# Mutating a minibinder against a SnoaL-like domain protein

The target is a SnoaL-like domain protein from Myxococcales: MSDTRKHDTDLNDLIRRGKALEGFEQYYADDVVMMENDQIFEGKQVNRERELEFFSNVEQVHEFRIGASAVEGDTSFCEQFIDVTFKDGNRMTMDEIAVRTWKDGKVVKERFVYKGL

The starting binder is: MEYTRAERAAFRQFEKLERLIKQSEDPEDRKKYLRMYLKLFAHVARNFKDPDFVLELFERFRDVFFDFEDEDGKRRFRRFR

Here is the predicted structure of the unmutated complex.
């Protein structure tokens, strides 16, 4: 599906440019379901507040990288690497794959898969 | 076979990447999909402790990288280029 690839590419480019919240507003459905391994977070408003809280706690971004992507049908896969220090001094590095389900030009489901040790 | 919701989701994700690998005509795209498959495999295998699930993941991995087929009238072995 060329529309899914085009939209996923544009979303990833927005994220690369530090415009993740703009991409979220433009491309995520109001009823989007987001998942982190086994945890489920329903609704755009809930997930907006989670994203804002995350950014509000970041002191320094050491690296943020959007890597390779792939699209099969209405599903997209994207490598993401995040290396940040939070305001409490804790440092987090995360190497994950974001798996998005697209419908009518919007992300209706997104699952982040990462090591849970 | 009774797998959890997370395990079933992982199988669907692997299935989609397997289709990309098999249907890819561009060797550079195929290499990209294989690298992504390996990363997803590593993350999923480390997160799940059910031996049956992990064993099935390894069997899928073997089939992807060797294009292996069983003996019942299908191809037996093939290496990705």
């Amino acid at each position: 599906m060329s529309d899914t690839r085009k939209h996923d590419t544009d979303l990833n480019d927005l994220i690369r440019r530090g415009k993740a919240l703009e991409g979220f507003e433009q491309y995520y459905a109001d009823d989007v379901v987001m998942m982190e391994n086994d945890q489920i977070f329903e609704g755009k408003q809930v997930n907006r507040e989670r994203e804002l809280e995350f950014f509000s706690n970041v002191e320094q971004v050491h690296e943020f990288r959007i890597g390779a992507s792939a699209v099969e049908g209405d599903t997209s896969f994207c490598e993401q690497f995040i290396d940040v220090t939070f305001k409490d001094g804790n440092r987090m590095t995360m190497d994950e794959i974001a798996v998005r389900t697209w419908k009518d030009g919007k992300v209706v489901k997104e699952r982040f898969v990462y090591k849970g040790l | 076979m009774e797998y959890t919701r997370a395990e079933r989701a992982a199988f669907r994700q692997f299935e989609k990447l397997e289709r990309l690998i098999k249907q890819s005509e561009d060797p550079e795209d195929r290499k990209k999909y294989l690298r992504m498959y390996l990363k997803l495999f590593a993350h999923v295998a480390r997160n799940f402790k059910d031996p049956d699930f992990v064993l099935e993941l390894f069997e899928r991995f073997r089939d992807v990288f060797f294009d292996f087929e069983d003996e019942d009238g299908k191809r037996r072995f093939r290496r990705f280029r």

All structures and binding outcomes here are computed, not measured.

## Lys17, Phe33 and Lys46

Do lysine in place of the binder's Leu17, phenylalanine in place of Tyr33 and lysine in place of Arg46 improve binding? No, predicted binding worsens, and the starting design remains the incumbent. Neither version docks convincingly, so contacts cannot explain the difference.

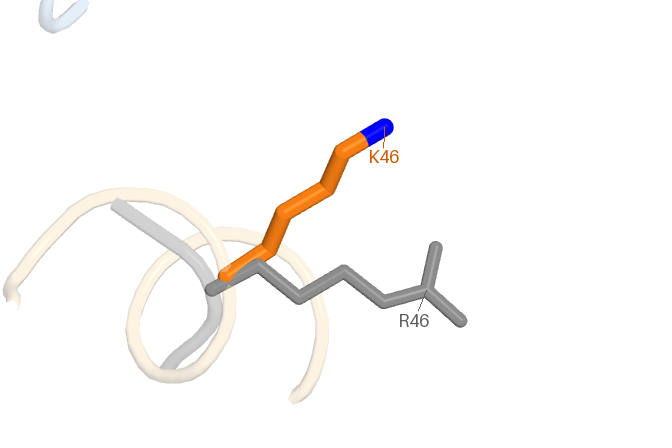
Lysine in place of Arg46, with the old binder overlaid on the new pose and no target residue nearby; close-ups show old side chains gray, new ones orange and target residues blue. In every panel, a dashed line is a polar contact in that particular model; only those that persist from model to model count as bonds in the text.

## Ile9 and Ala16

Are isoleucine in place of Ala9 and alanine in place of Lys16 neutral? No, they are predicted to help, and both are kept. The binder now has a defined pose. On its first helix, Ile9 rests against target Met35 and Lys109, and Ala16 against target Glu72, Thr75 and Phe77. Added nonpolar surface, reduced bulk or both may be responsible.

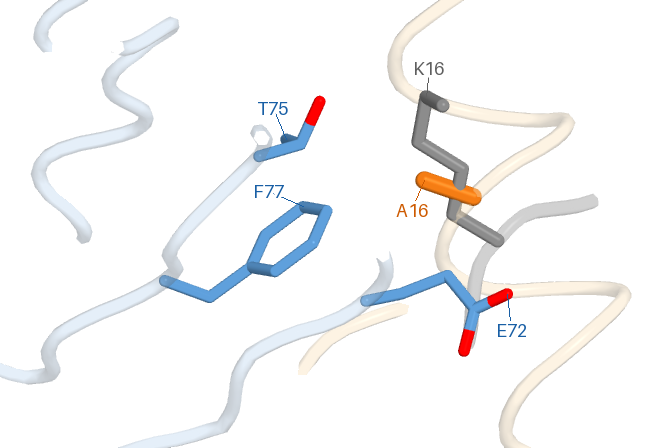
Alanine in place of Lys16, by target Glu72, Thr75 and Phe77.

## Phe40 and Lys43

Do phenylalanine in place of Leu40 and lysine in place of His43 compromise binding? Yes, severely in the model, which finds no reliable pose. Both second-helix residues lay against target Val113, and His43 hydrogen-bonded to the target's Tyr114 backbone. A larger ring or a charge may fit poorly here.

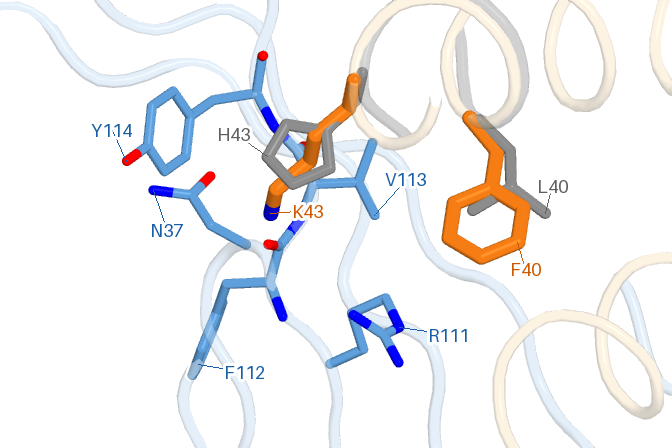
Phenylalanine in place of Leu40 and lysine in place of His43, overlaid near target Val113 and Tyr114.

## His17 and Val39

Do histidine in place of Leu17 and valine in place of Lys39 make the binder stick better? No, predicted binding falls sharply and the pose becomes uncertain. Leu17 touched target Phe77, while Lys39 formed salt bridges with target Glu79 and Asp95. Histidine is more polar than leucine, and valine cannot pair with acids.

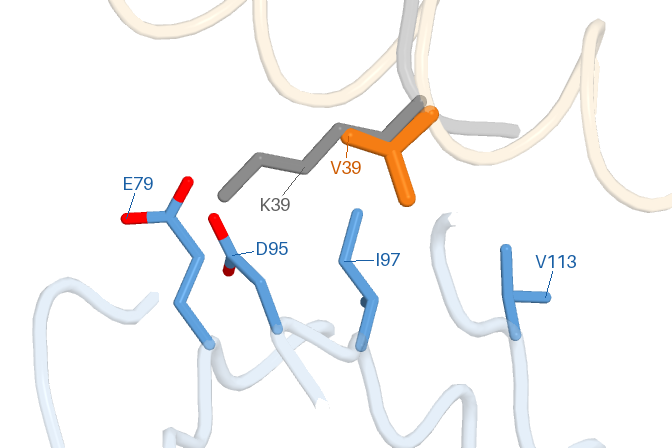
Valine in place of Lys39, overlaid near target Glu79, Asp95 and Ile97.

## Gln19, Glu35 and Gln47

Do glutamine in place of Arg19, glutamate in place of Arg35 and glutamine in place of Asn47 improve on the incumbent? No, they are a large predicted step backward, with no dependable pose. Arg19 paired with target Glu72, Arg35 with target Glu79, and Asn47 hydrogen-bonded to target Asn37. Neutralizing one charge and reversing another probably costs both salt bridges.

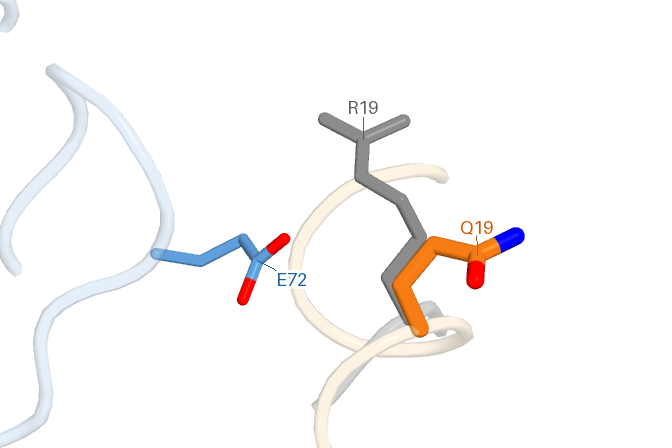
Glutamine in place of Arg19, overlaid near target Glu72.

## Leu12, Ser43 and Leu46

Do leucine in place of Arg12, serine in place of His43 and leucine in place of Arg46 raise binding? No, the prediction stays about the same, so the incumbent stands. Ser43 loses target Asn37 but keeps the contacts with target Val113 and Tyr114, including the hydrogen bond, suggesting histidine is dispensable. Arg12's like-charge encounter with target Lys109 disappears, and neither leucine makes a lasting contact.

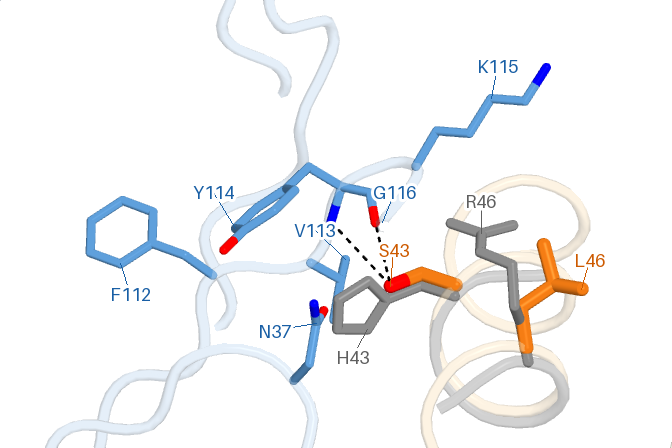
Serine in place of His43 and leucine in place of Arg46, near target Val113, Tyr114 and Lys115.

## Lys5, Met6 and Asp46

Are lysine in place of Arg5, methionine in place of Ala6 and aspartate in place of Arg46 neutral? No, they are predicted to be very detrimental, and docking becomes unreliable. Arg5 formed a salt bridge with target Glu42, Ala6 touched target Ile40 and hydrogen-bonded through its backbone to target Arg111, and Arg46 had no stable partner. The contacts single out no culprit.

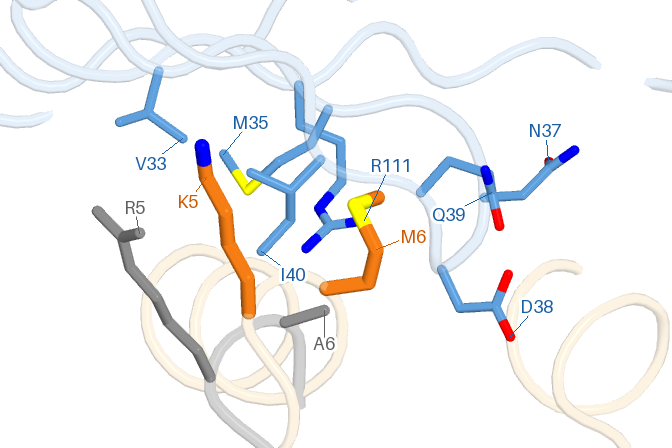
Lysine in place of Arg5 and methionine in place of Ala6, overlaid near target Val33, Ile40 and Arg111.

## Met19, Tyr32 and Pro40

Do methionine in place of Arg19, tyrosine in place of Lys32 and proline in place of Leu40 compromise binding? Yes, predicted binding collapses along with the pose. Methionine cannot form Arg19's salt bridge, and Lys32 had touched target Ala68 and hydrogen-bonded to the target's Ser69 backbone. Proline may also distort the second helix.

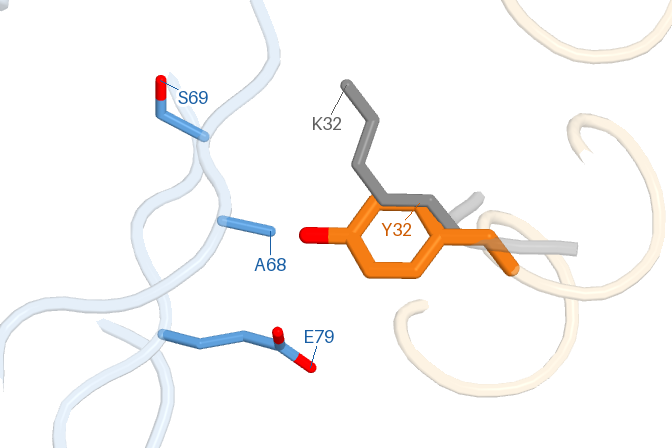
Tyrosine in place of Lys32, overlaid near target Ala68, Ser69 and Glu79.

## Glu13

Does glutamate in place of Gln13 make the binder stick better? Yes, predicted binding improves, and this mutant becomes the incumbent. The first-helix side chain still lies against target Val99 and Arg111, but its hydrogen bond to Arg111 becomes a salt bridge. With shape nearly unchanged and no other mutation, the added charge is the likely cause.

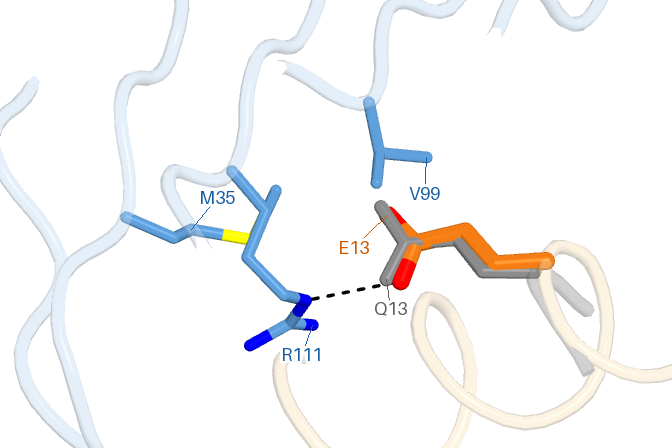
Glutamate in place of Gln13, by target Met35, Val99 and Arg111.

## Met6, Leu36 and Ile43

Do methionine in place of Ala6, leucine in place of Met36 and isoleucine in place of His43 beat the incumbent? Yes, they are a predicted improvement, and all carry forward. Met6 trades Ala6's contacts for target Asp38. Leu36 loses target Ile97 but still covers target Ala68, Ser69, Ala70, Phe77 and Glu79. Ile43 gives up the hydrogen bond yet stays against target Val113 and Tyr114. Branched nonpolar side chains may suit these patches, though no mutation is isolated. Met6 is evidently tolerable, despite its earlier showing.

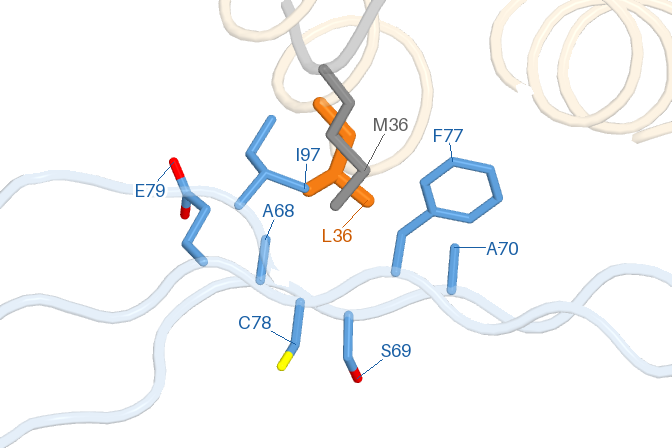
Leucine in place of Met36, by target Ala68, Ala70 and Phe77.

## Met36, Glu39 and Lys44

Do methionine in place of Leu36, glutamate in place of Lys39 and lysine in place of Val44 strengthen binding? No, it is predicted to be much weaker. Glu39 forfeits two salt bridges and faces the like charge of target Glu79. Lys44 approaches target Arg111, where valine merely grazed target Val113, and Met36 loses target Phe77. Repulsion probably contributes.

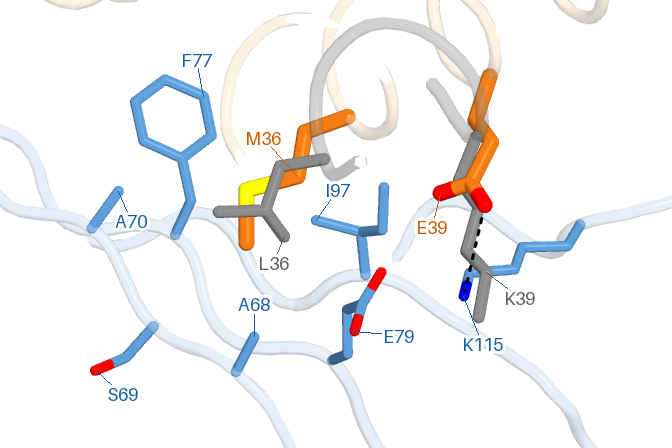
Methionine in place of Leu36 and glutamate in place of Lys39, near target Phe77, Glu79 and Lys115.

## Leu5, Thr13 and Ile17

Are leucine in place of Arg5, threonine in place of Glu13 and isoleucine in place of Leu17 neutral? No, the model finds them very harmful and cannot place the binder reliably. Arg5 only brushed the target by this stage. Threonine cannot form Glu13's salt bridge, and isoleucine may meet target Phe77 less comfortably than leucine.

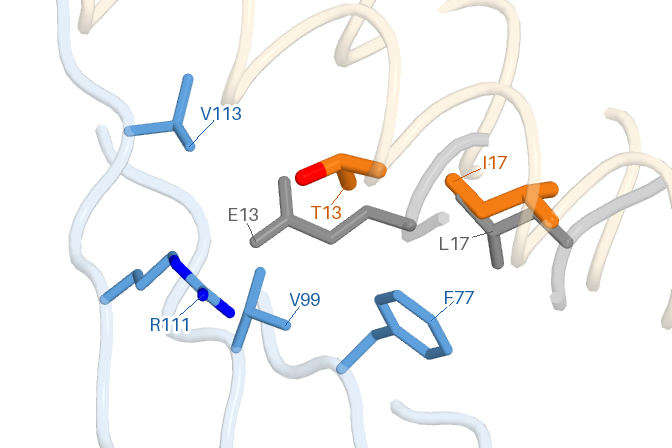
Threonine in place of Glu13 and isoleucine in place of Leu17, near target Phe77, Val99 and Arg111.

## Lys13, Glu19 and Asn36

Do lysine in place of Glu13, glutamate in place of Arg19 and asparagine in place of Leu36 compromise binding? Yes, heavily in the prediction, leaving no clear pose. The charge reversals would turn attraction to target Arg111 and Glu72 into repulsion, while asparagine would bring a polar amide to a largely nonpolar patch.

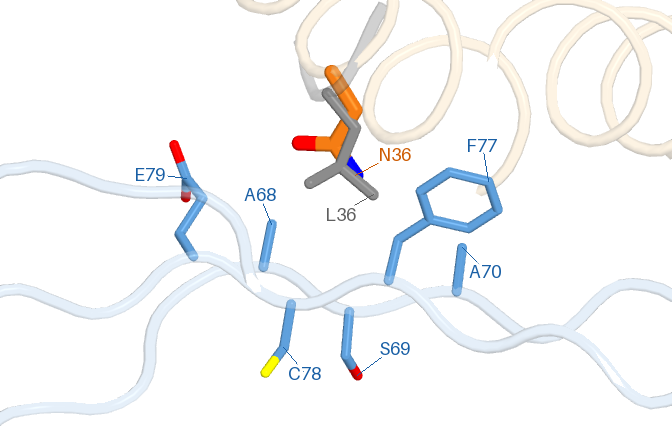
Asparagine in place of Leu36, overlaid near target Ala68, Ala70 and Phe77.

## Trp35, Lys36 and Arg40

Do tryptophan in place of Arg35, lysine in place of Leu36 and arginine in place of Leu40 tighten binding? No, predicted binding is far worse and the pose is lost. Tryptophan cannot form the salt bridge to target Glu79, and the new charges would probably be buried where leucines covered target Phe77, Ile97 and Val113.

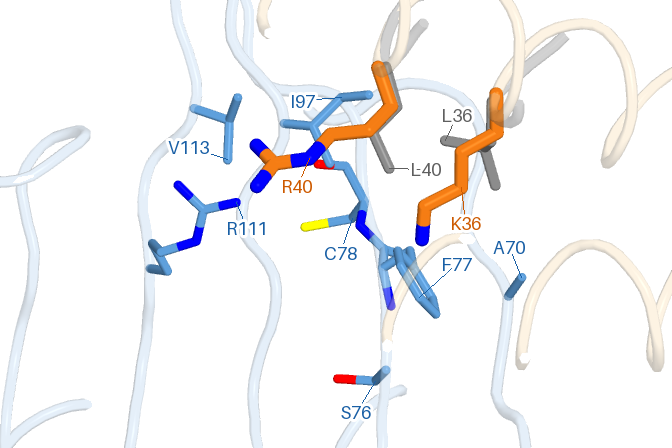
Lysine in place of Leu36 and arginine in place of Leu40, overlaid near target Phe77, Ile97 and Val113.

## Val14, Ala24 and Asp46

Do valine in place of Phe14, alanine in place of Ser24 and aspartate in place of Arg46 improve on the incumbent? Yes, predicted binding rises, and all are kept. Positions 14 and 24 make no lasting target contact. Arg46 had come to sit against the like charge of target Lys115, which Asp46 only skims and Ile43 now touches. Relieved repulsion may help, although Asp46 also appeared in a much weaker mutant, so context seems to matter.

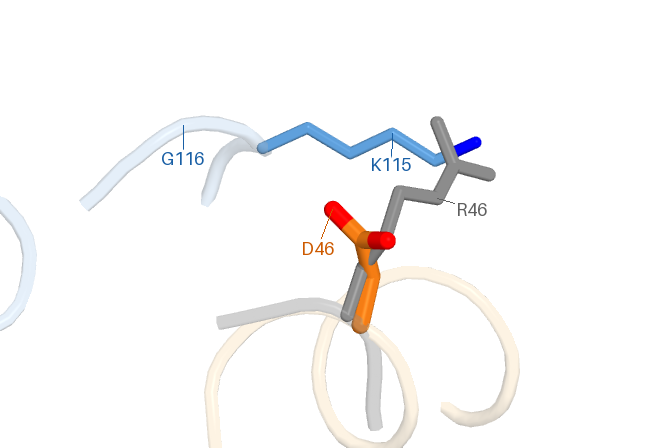
Aspartate in place of Arg46, by target Lys115 and Gly116.

## His13, Glu16 and Met36

Do histidine in place of Glu13, glutamate in place of Ala16 and methionine in place of Leu36 increase binding? No, the prediction drops steeply, with no settled pose. Histidine removes the acid facing target Arg111, and Glu16 would crowd target Glu72 with a like charge. Met36 is a less likely culprit, since earlier incumbents docked with it.

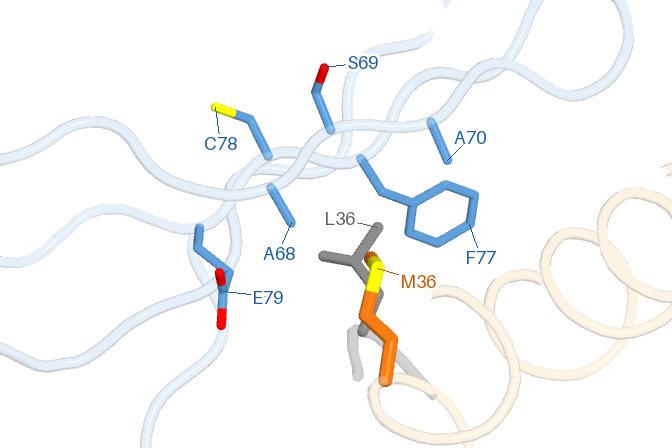
Methionine in place of Leu36, overlaid near target Ala68, Ala70 and Phe77.

## Ser1 and Leu42

Are serine in place of Met1 and leucine in place of Ala42 neutral? Yes, predicted binding is roughly unchanged, and the incumbent stays. Ala42 only grazed target Lys115, and neither new residue engages the target consistently.

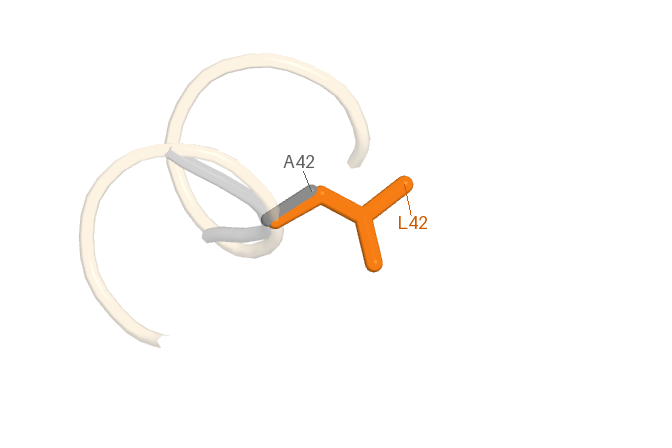
Leucine in place of Ala42, with no target residue close enough to draw.

## Asp9, Lys16 and Tyr17

Do aspartate in place of Ile9, lysine in place of Ala16 and tyrosine in place of Leu17 compromise binding? Yes, the predicted loss is large and no trustworthy pose remains. Aspartate removes Ile9's nonpolar surface, now against target Arg111, while lysine and tyrosine may overcrowd target Phe77. Lys16 was also present in the undocked starting design.

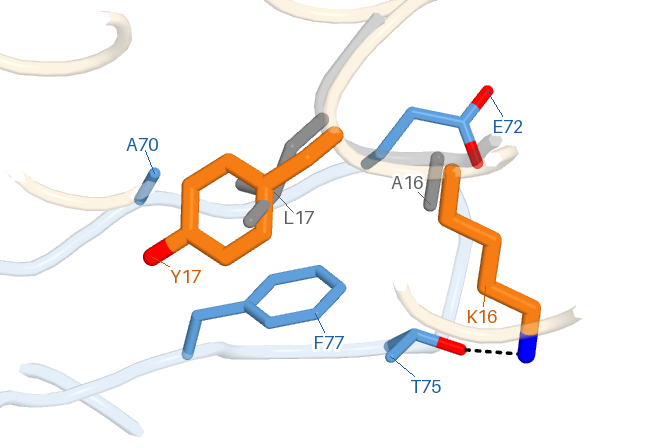
Lysine in place of Ala16 and tyrosine in place of Leu17, overlaid near target Glu72 and Phe77.

## What the target wants

The best design carries Met6, Ile9, Glu13, Val14, Ala16, Ala24, Leu36, Ile43 and Asp46, and is predicted to bind far better than the start, in a well-defined pose: MEYTRMERIAFREVEALERLIKQAEDPEDRKKYLRLYLKLFAIVADNFKDPDFVLELFERFRDVFFDFEDEDGKRRFRRFR

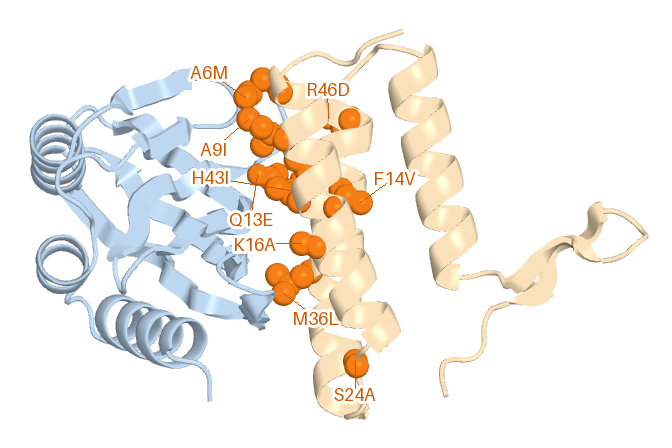
The final complex, with the target pale blue, the binder pale orange and mutated side chains as orange spheres.

The predictions favor two helices laying nonpolar side chains across the target's strands. Small Ala16, Leu17 and Leu36 surround target Phe77, Leu40 and Ile43 cover target Val113, and Ile9 rests on target Arg111.

Around this core, they favor complementary charges: Glu13 for target Arg111, Arg19 for target Glu72, Arg35 for target Glu79, and Lys39 for target Glu79 and Asp95. Asn47 adds hydrogen bonds to the target's backbone at Tyr114 and Gly116.

They disfavor removing or reversing those charges, enlarging residue 16, putting polar groups or proline into the leucine core, and placing positive charge beside target Arg111 or Lys115. Only Glu13 was tested alone, so the other preferences are inferred from grouped mutations.